Researcher: This site on a DUF2188 domain-containing protein from Kribbella mixes aromatic rings with charged and polar side chains. How does a small helical binder cover the greasy surfaces while accommodating groups that prefer water?

The target is: MDDVETYYDDGEWKCRWVNGREPFASGTDMSRLIAQGATVAHWYAVDHIIRDADGAIIERNSYRNAGDCSEPLLDSHRKSATPRRASA

The starting minibinder is: MLEELKKMIEEVKEALKKASPKFKIDLEAMLALLEYLKRRLENGEDSEEIRRQVEPAYNKAVKLIEEVARAQ

Predicted complex (target, then binder):
Amino acid sequence: MDDVETYYDDGEWKCRWVNGREPFASGTDMSRLIAQGATVAHWYAVDHIIRDADGAIIERNSYRNAGDCSEPLLDSHRKSATPRRASA
Amino acid sequence: MLEELKKMIEEVKEALKKASPKFKIDLEAMLALLEYLKRRLENGEDSEEIRRQVEPAYNKAVKLIEEVARAQ
């Protein structure tokens, strides 16, 4: 799965898949679009890249291990079976 | 697949009208994502990549709607 980025373009803040042709979200509020991008990145367990208006990366958050919430209840941890390939 | 996306989009829109403010970002993100995927399919971009994105998005939307309903 591609990472998600939040960026500024054409007078708006936008979210897209890094290799996507078009954004999936846009709006005028930077904080809102950052939150939306983070949410999508969390759902797909990918990185969320945030760029400023000049295109420079100002923040990168990884959700690849999101939900790695250790609970010391029982010995219930389990390595998942290795898929054929994680992502291309 | 397209018909199912259209129905889910309407459910997400309805949830946005009524949901607690704490769900607003999640619902807005889901609506944007589902509308993006619908547009890609309508434009004839029926690729494996799009299909791989649709299924998890739909499943997350179902869970999100259920979570919103429970919180009300």

Modeller: The structures here are computer models, and every effect on binding is predicted from them rather than measured. The binder's second helix lies along a target helix running from Arg32 to Tyr44, and its third helix meets the target's Trp17, Trp43 and Tyr44.

Researcher: Does a variant with lysine in place of both Asp26 and Arg40 retain, exceed or fall short of the starting design's binding?

Modeller: It is predicted to exceed it. On the second helix, Asp26 hydrogen-bonds to target Thr39, which Lys26 only grazes. Arg40 sits near the target's like-charged Arg21, whereas Lys40 forms a salt bridge with target Glu22. Better charge pairing may explain the gain, though neither change is isolated. Both carry forward into the best design so far.

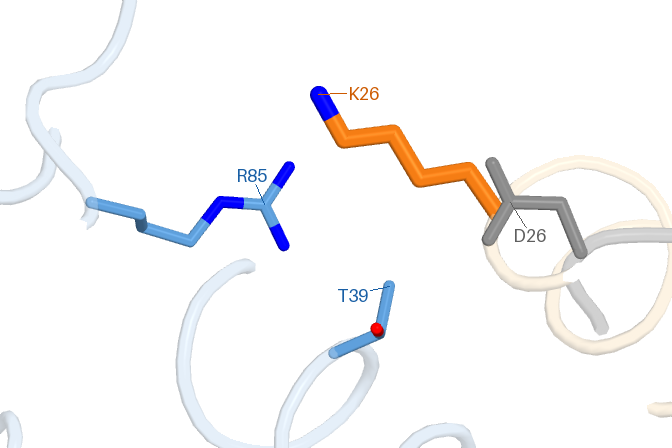
Lysine in place of Asp26 near target Thr39 and Arg85, with the old side chain gray, the new one orange and target residues blue. The close-ups each come from a single predicted structure, whose polar contacts are dashed; the text goes by what most predictions agree on, which may be fewer bonds.

Researcher: With glutamine in place of Leu33 and phenylalanine in place of Ala57, is binding tightened or loosened?

Modeller: Greatly loosened, by the look of the prediction. Leu33 rests against target Trp43 and Tyr44, and Ala57 skims Tyr44. The variant docks differently, with Gln33 against target Trp17 and Phe57 against Met1, Trp17 and Tyr44. Added polarity, added bulk or both could be responsible. Neither change is kept.

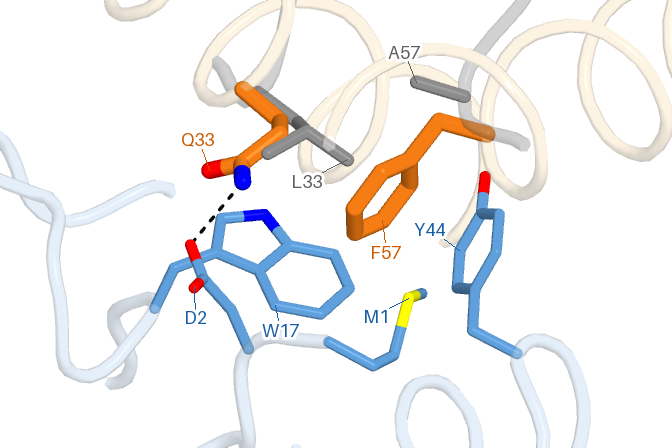
Glutamine in place of Leu33 and phenylalanine in place of Ala57, with the old binder overlaid on the new pose, near target Met1, Asp2, Trp17 and Tyr44.

Researcher: Would you expect isoleucine in place of Pro56 to help this binder engage the target?

Modeller: Yes, it is expected to help. Both residues lean on target Tyr44 from the third helix, so the contacts alone don't explain it. Isoleucine plausibly offers the ring more hydrophobic surface and, unlike proline, can donate a helical backbone hydrogen bond. It joins the best design so far.

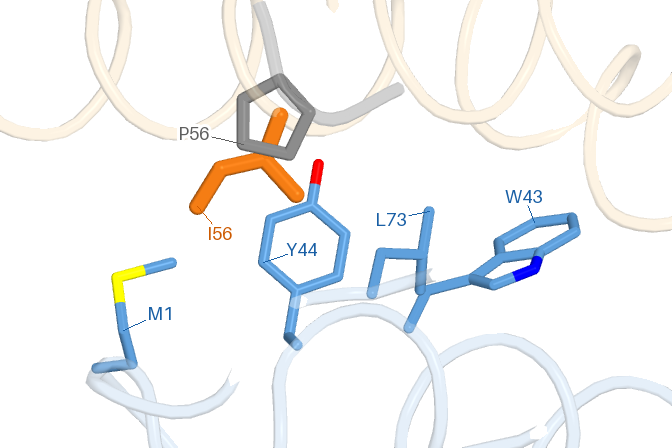
Isoleucine in place of Pro56, near target Met1, Trp43, Tyr44 and Leu73.

Researcher: Does threonine in place of Lys24 retain, exceed or fall short of that design's binding?

Modeller: It retains about the same predicted binding. Lys24, early in the second helix, has no lasting target contact, and threonine only brushes target Arg32. Lysine stays.

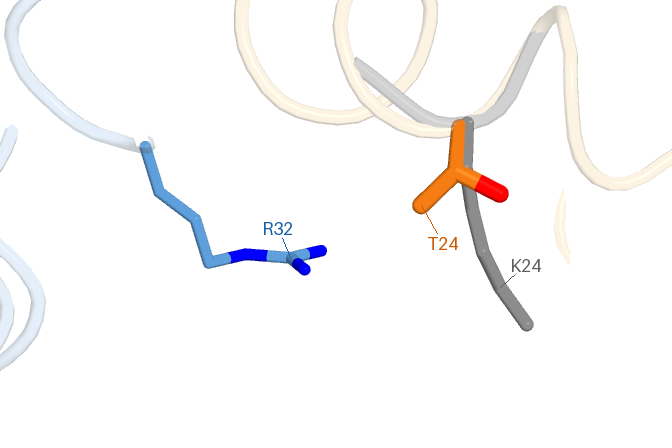
Threonine in place of Lys24, near target Arg32.

Researcher: With arginine in place of Gln53 and glutamate in place of Lys60, is predicted binding tighter or looser?

Modeller: Seemingly neither, as modelled. On the third helix, Gln53 lies against target Trp17 and Tyr44, with a backbone hydrogen bond to Tyr44. Arginine preserves these, reaches target Met1 and forms a salt bridge with Asp2. Binder position 60 meets target Trp43 with either charge. The extra contacts bring no net gain, and the pair is set aside.

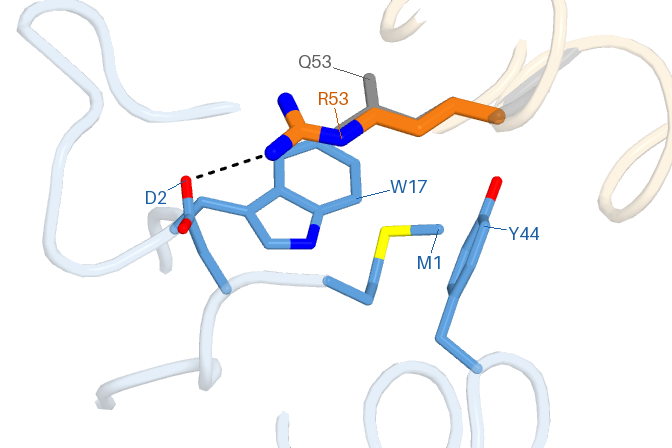
Arginine in place of Gln53, with the old binder overlaid on the new pose, near target Met1, Asp2, Trp17 and Tyr44.

Researcher: Should phenylalanine in place of Ala29 and tyrosine in place of Leu33 help engagement?

Modeller: No, they are predicted to hinder it severely. Ala29 nestles against target Gln36, Thr39 and Trp43, with Leu33 against Trp43 and Tyr44. Both new rings reach target Phe24 and Val40, and Tyr33 hydrogen-bonds to Tyr44. But the binder shifts: its Ile25 leaves target Ala35 and Gln36, and its Glu28 loses a hydrogen bond to Gln36. The pair is probably too bulky and is dropped.

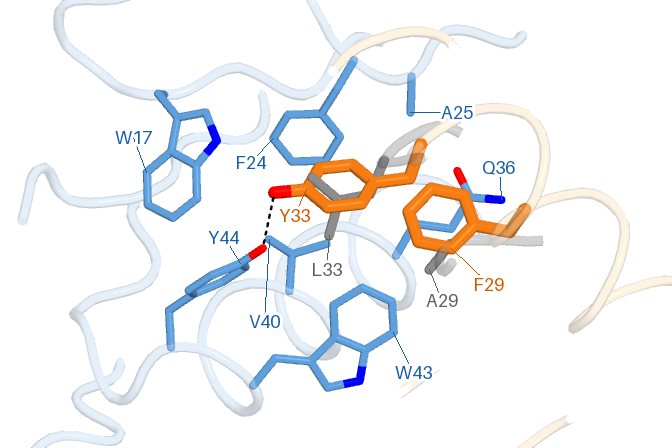
Phenylalanine in place of Ala29 and tyrosine in place of Leu33, near target Phe24, Gln36, Val40, Trp43 and Tyr44.

Researcher: Does a variant with histidine in place of Glu28 and asparagine in place of Gln53 match, exceed or fall short of the best design so far?

Modeller: It falls far short in the prediction. Glu28's salt bridge to target Arg32 and hydrogen bond to Gln36 vanish, as does Gln53's hold on target Trp17 and Tyr44. In a different pose, His28 merely grazes target Phe24, and Asn53 target Met1. Either loss could matter, and neither change is kept.

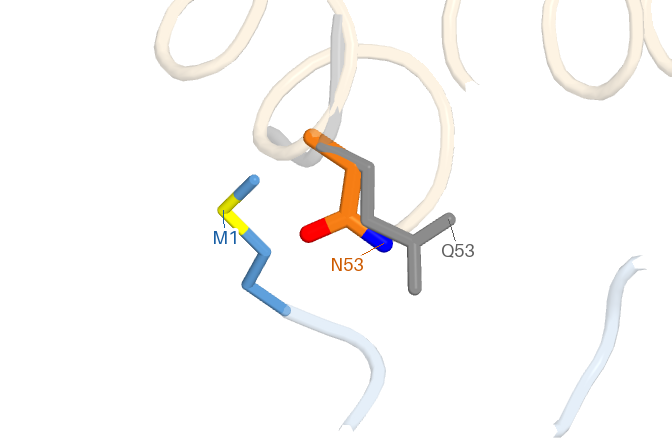
Asparagine in place of Gln53, with the old binder overlaid on the new pose, near target Met1.

Researcher: With glutamate in place of Lys13 and lysine in place of Leu16, is binding tightened or loosened?

Modeller: Neither, the predictions suggest. Both positions lie on the first helix, without sustained target contact before or after. The original residues stay.

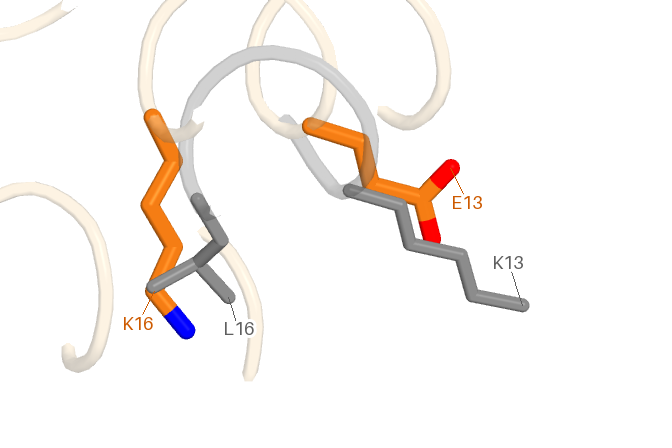
Glutamate in place of Lys13 and lysine in place of Leu16, with no target residue close enough to draw.

Researcher: Would you expect phenylalanine in place of Ile25 to help?

Modeller: No, modelled engagement seems unaffected. Either side chain lies across target Arg32, Ala35 and Gln36. With the ring, binder Glu28 loses its hydrogen bond to Gln36, and binder Ala29 parts from target Thr39. Those losses may be minor or offset by the larger surface. Isoleucine stays.

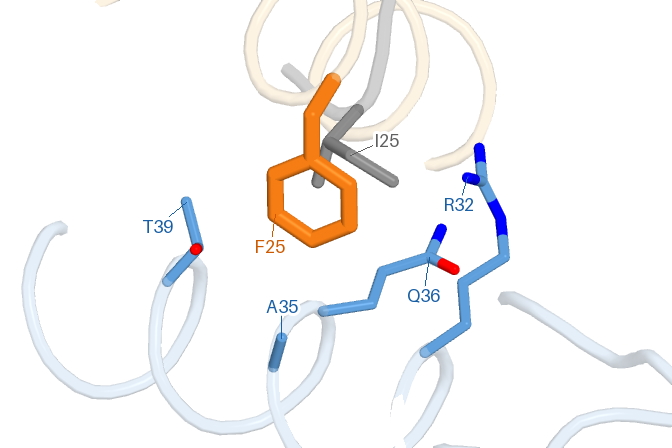
Phenylalanine in place of Ile25, near target Arg32, Ala35, Gln36 and Thr39.

Researcher: Does valine in place of Ala32 retain, exceed or fall short of the binding of the best design so far?

Modeller: Its computed binding falls short. Valine still meets target Ala25, but binder Ile25 and Glu28 lose their contacts with target Gln36. The branched side chain may wedge the second helix away from a close fit. Alanine stays.

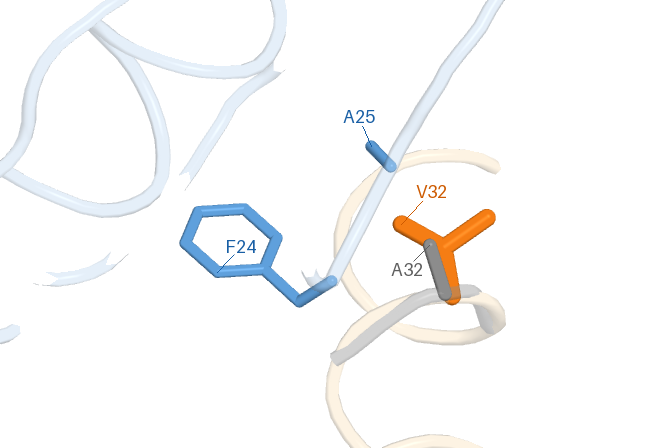
Valine in place of Ala32, near target Phe24 and Ala25.

Researcher: With aspartate in place of Glu45, is modelled binding tighter or looser?

Modeller: Seemingly neither, by prediction. Glu45, in a binder loop, only skims target Arg21, and the shorter aspartate has no lasting contact. There is apparently little to lose, and glutamate remains.

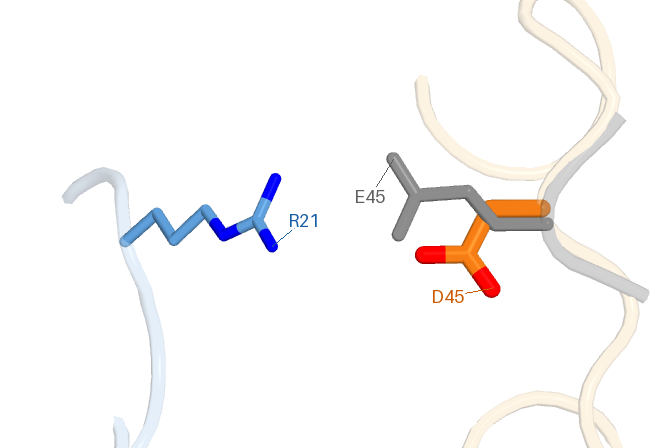
Aspartate in place of Glu45, near target Arg21.

Researcher: Would serine in place of Lys26 and methionine in place of Glu45 help engagement?

Modeller: No, predicted engagement is about the same. Serine brushes target Thr39 and Trp43 as lysine does, while methionine gives up the faint contact with target Arg21. This suggests that binder position 26 needs no positive charge. Neither change carries forward.

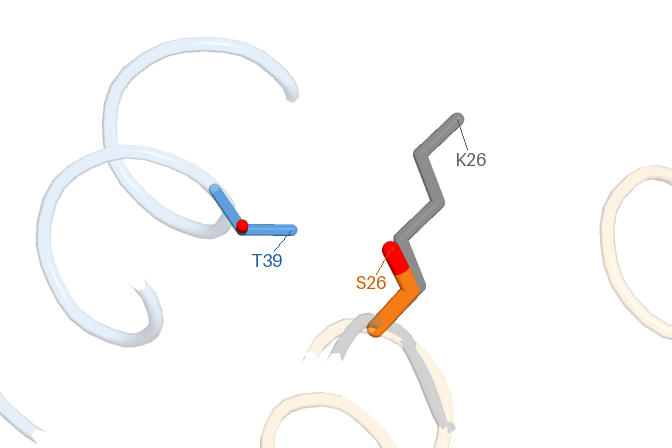
Serine in place of Lys26, near target Thr39.

Researcher: Does a variant with serine in place of Ala29 and aspartate in place of Leu64 match, exceed or fall short of the best design so far?

Modeller: It is predicted to fall far short. Ser29 keeps alanine's contact with target Thr39 but loses Gln36 and Trp43, and binder Glu28's hydrogen bond goes too. Asp64, like leucine, just grazes target Trp43. Polar groups may be costly to strip of water beside that ring, though the changes can't be separated. Both are discarded.

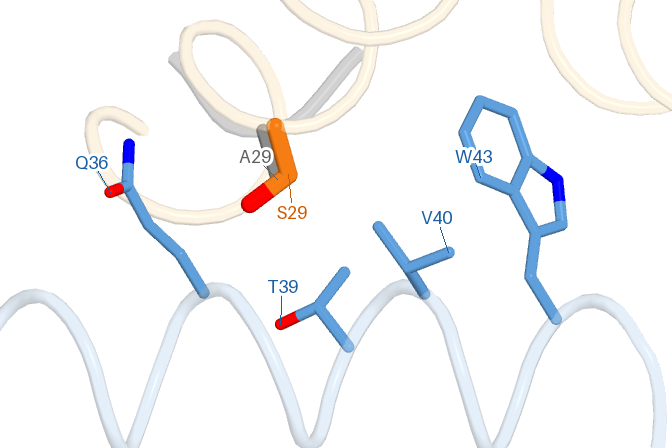
Serine in place of Ala29, near target Gln36, Thr39, Val40 and Trp43.

Researcher: With methionine in place of Lys60, is binding tightened or loosened?

Modeller: Neither, by the look of the model. Methionine rests on target Trp43, as lysine and glutamate do, so the side chain's carbon stretch probably matters more than its charge. Lysine stays.

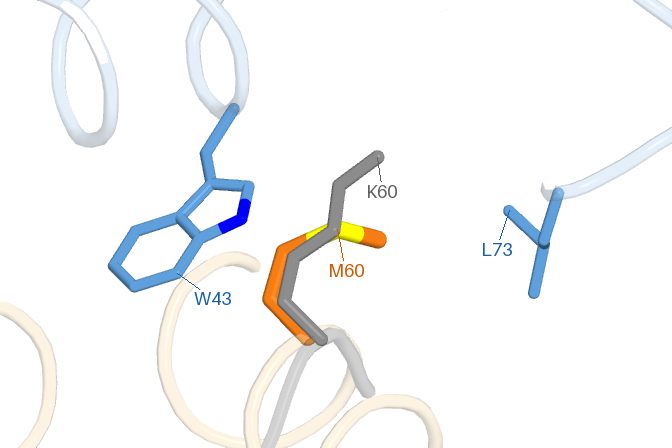
Methionine in place of Lys60, near target Trp43 and Leu73.

Researcher: Would you expect glutamate in place of Tyr36 to help?

Modeller: No, it is expected to hinder engagement greatly. From the second helix, Tyr36 spreads across target Trp17, Glu22, Pro23 and Phe24. Glutamate instead meets target Gly20 and Arg21, with the binder docked differently. A small charged group presumably cannot replace the ring on that largely nonpolar patch. Tyrosine stays.

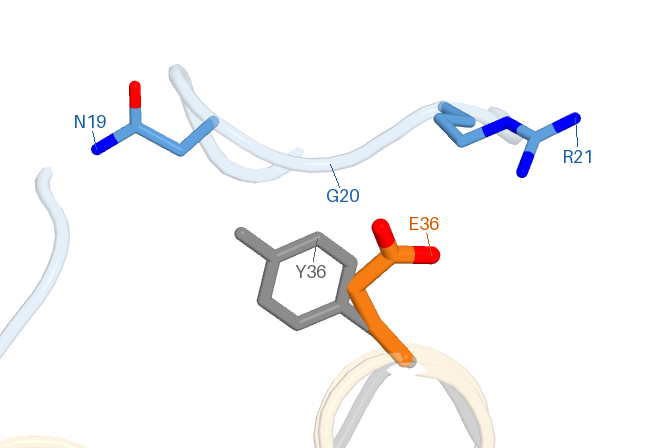
Glutamate in place of Tyr36, with the old binder overlaid on the new pose, near target Asn19, Gly20 and Arg21.

Researcher: With arginine in place of both Gln53 and Asn59, does the variant retain, exceed or fall short of the binding of the best design so far?

Modeller: It retains it, as computed. Arg53 again keeps glutamine's contacts and adds target Met1 and a salt bridge to Asp2, while binder position 59 has no persistent contact either way. Competition from water may leave that bridge worth little. Neither change is adopted.

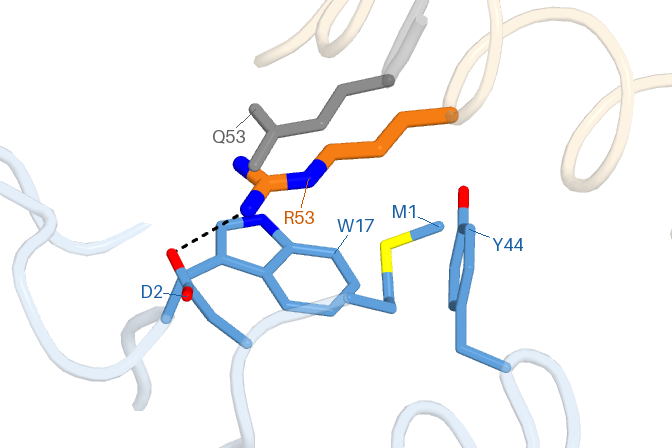
Arginine in place of Gln53, near target Met1, Asp2, Trp17 and Tyr44.

Researcher: Which design comes out best overall?

Modeller: The one with lysine in place of Asp26 and Arg40, and isoleucine in place of Pro56. Its predicted binding is far better than the starting design's, and its interface is modelled with confidence.

Its sequence is: MLEELKKMIEEVKEALKKASPKFKIKLEAMLALLEYLKRKLENGEDSEEIRRQVEIAYNKAVKLIEEVARAQ

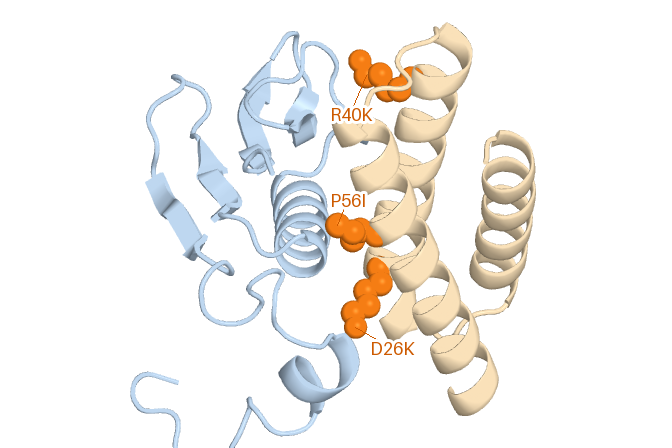
The whole final complex, with the target pale blue, the binder pale orange and the changed side chains Lys26, Lys40 and Ile56 as orange spheres.

Researcher: What does this target want from a binder?

Modeller: The predictions favor covering its aromatic residues. That means a ring at binder position 36 against target Trp17 and Phe24, hydrophobic side chains at 30 and 33 against Trp43, and isoleucine over proline at 56 against Tyr44. Glutamine or arginine suits binder position 53, isoleucine or phenylalanine suits 25, and 60 accepts varied long side chains.

They also favor alanine at binder position 32. From paired changes only, they favor alanine at 29, leucine at 33, glutamate at 28 facing target Arg32, and lysines over the starting Asp26 and Arg40. The predictions argue against bulk where the second helix fits closely, against polar replacements for its nonpolar contacts, and against assuming that another salt bridge will improve predicted binding.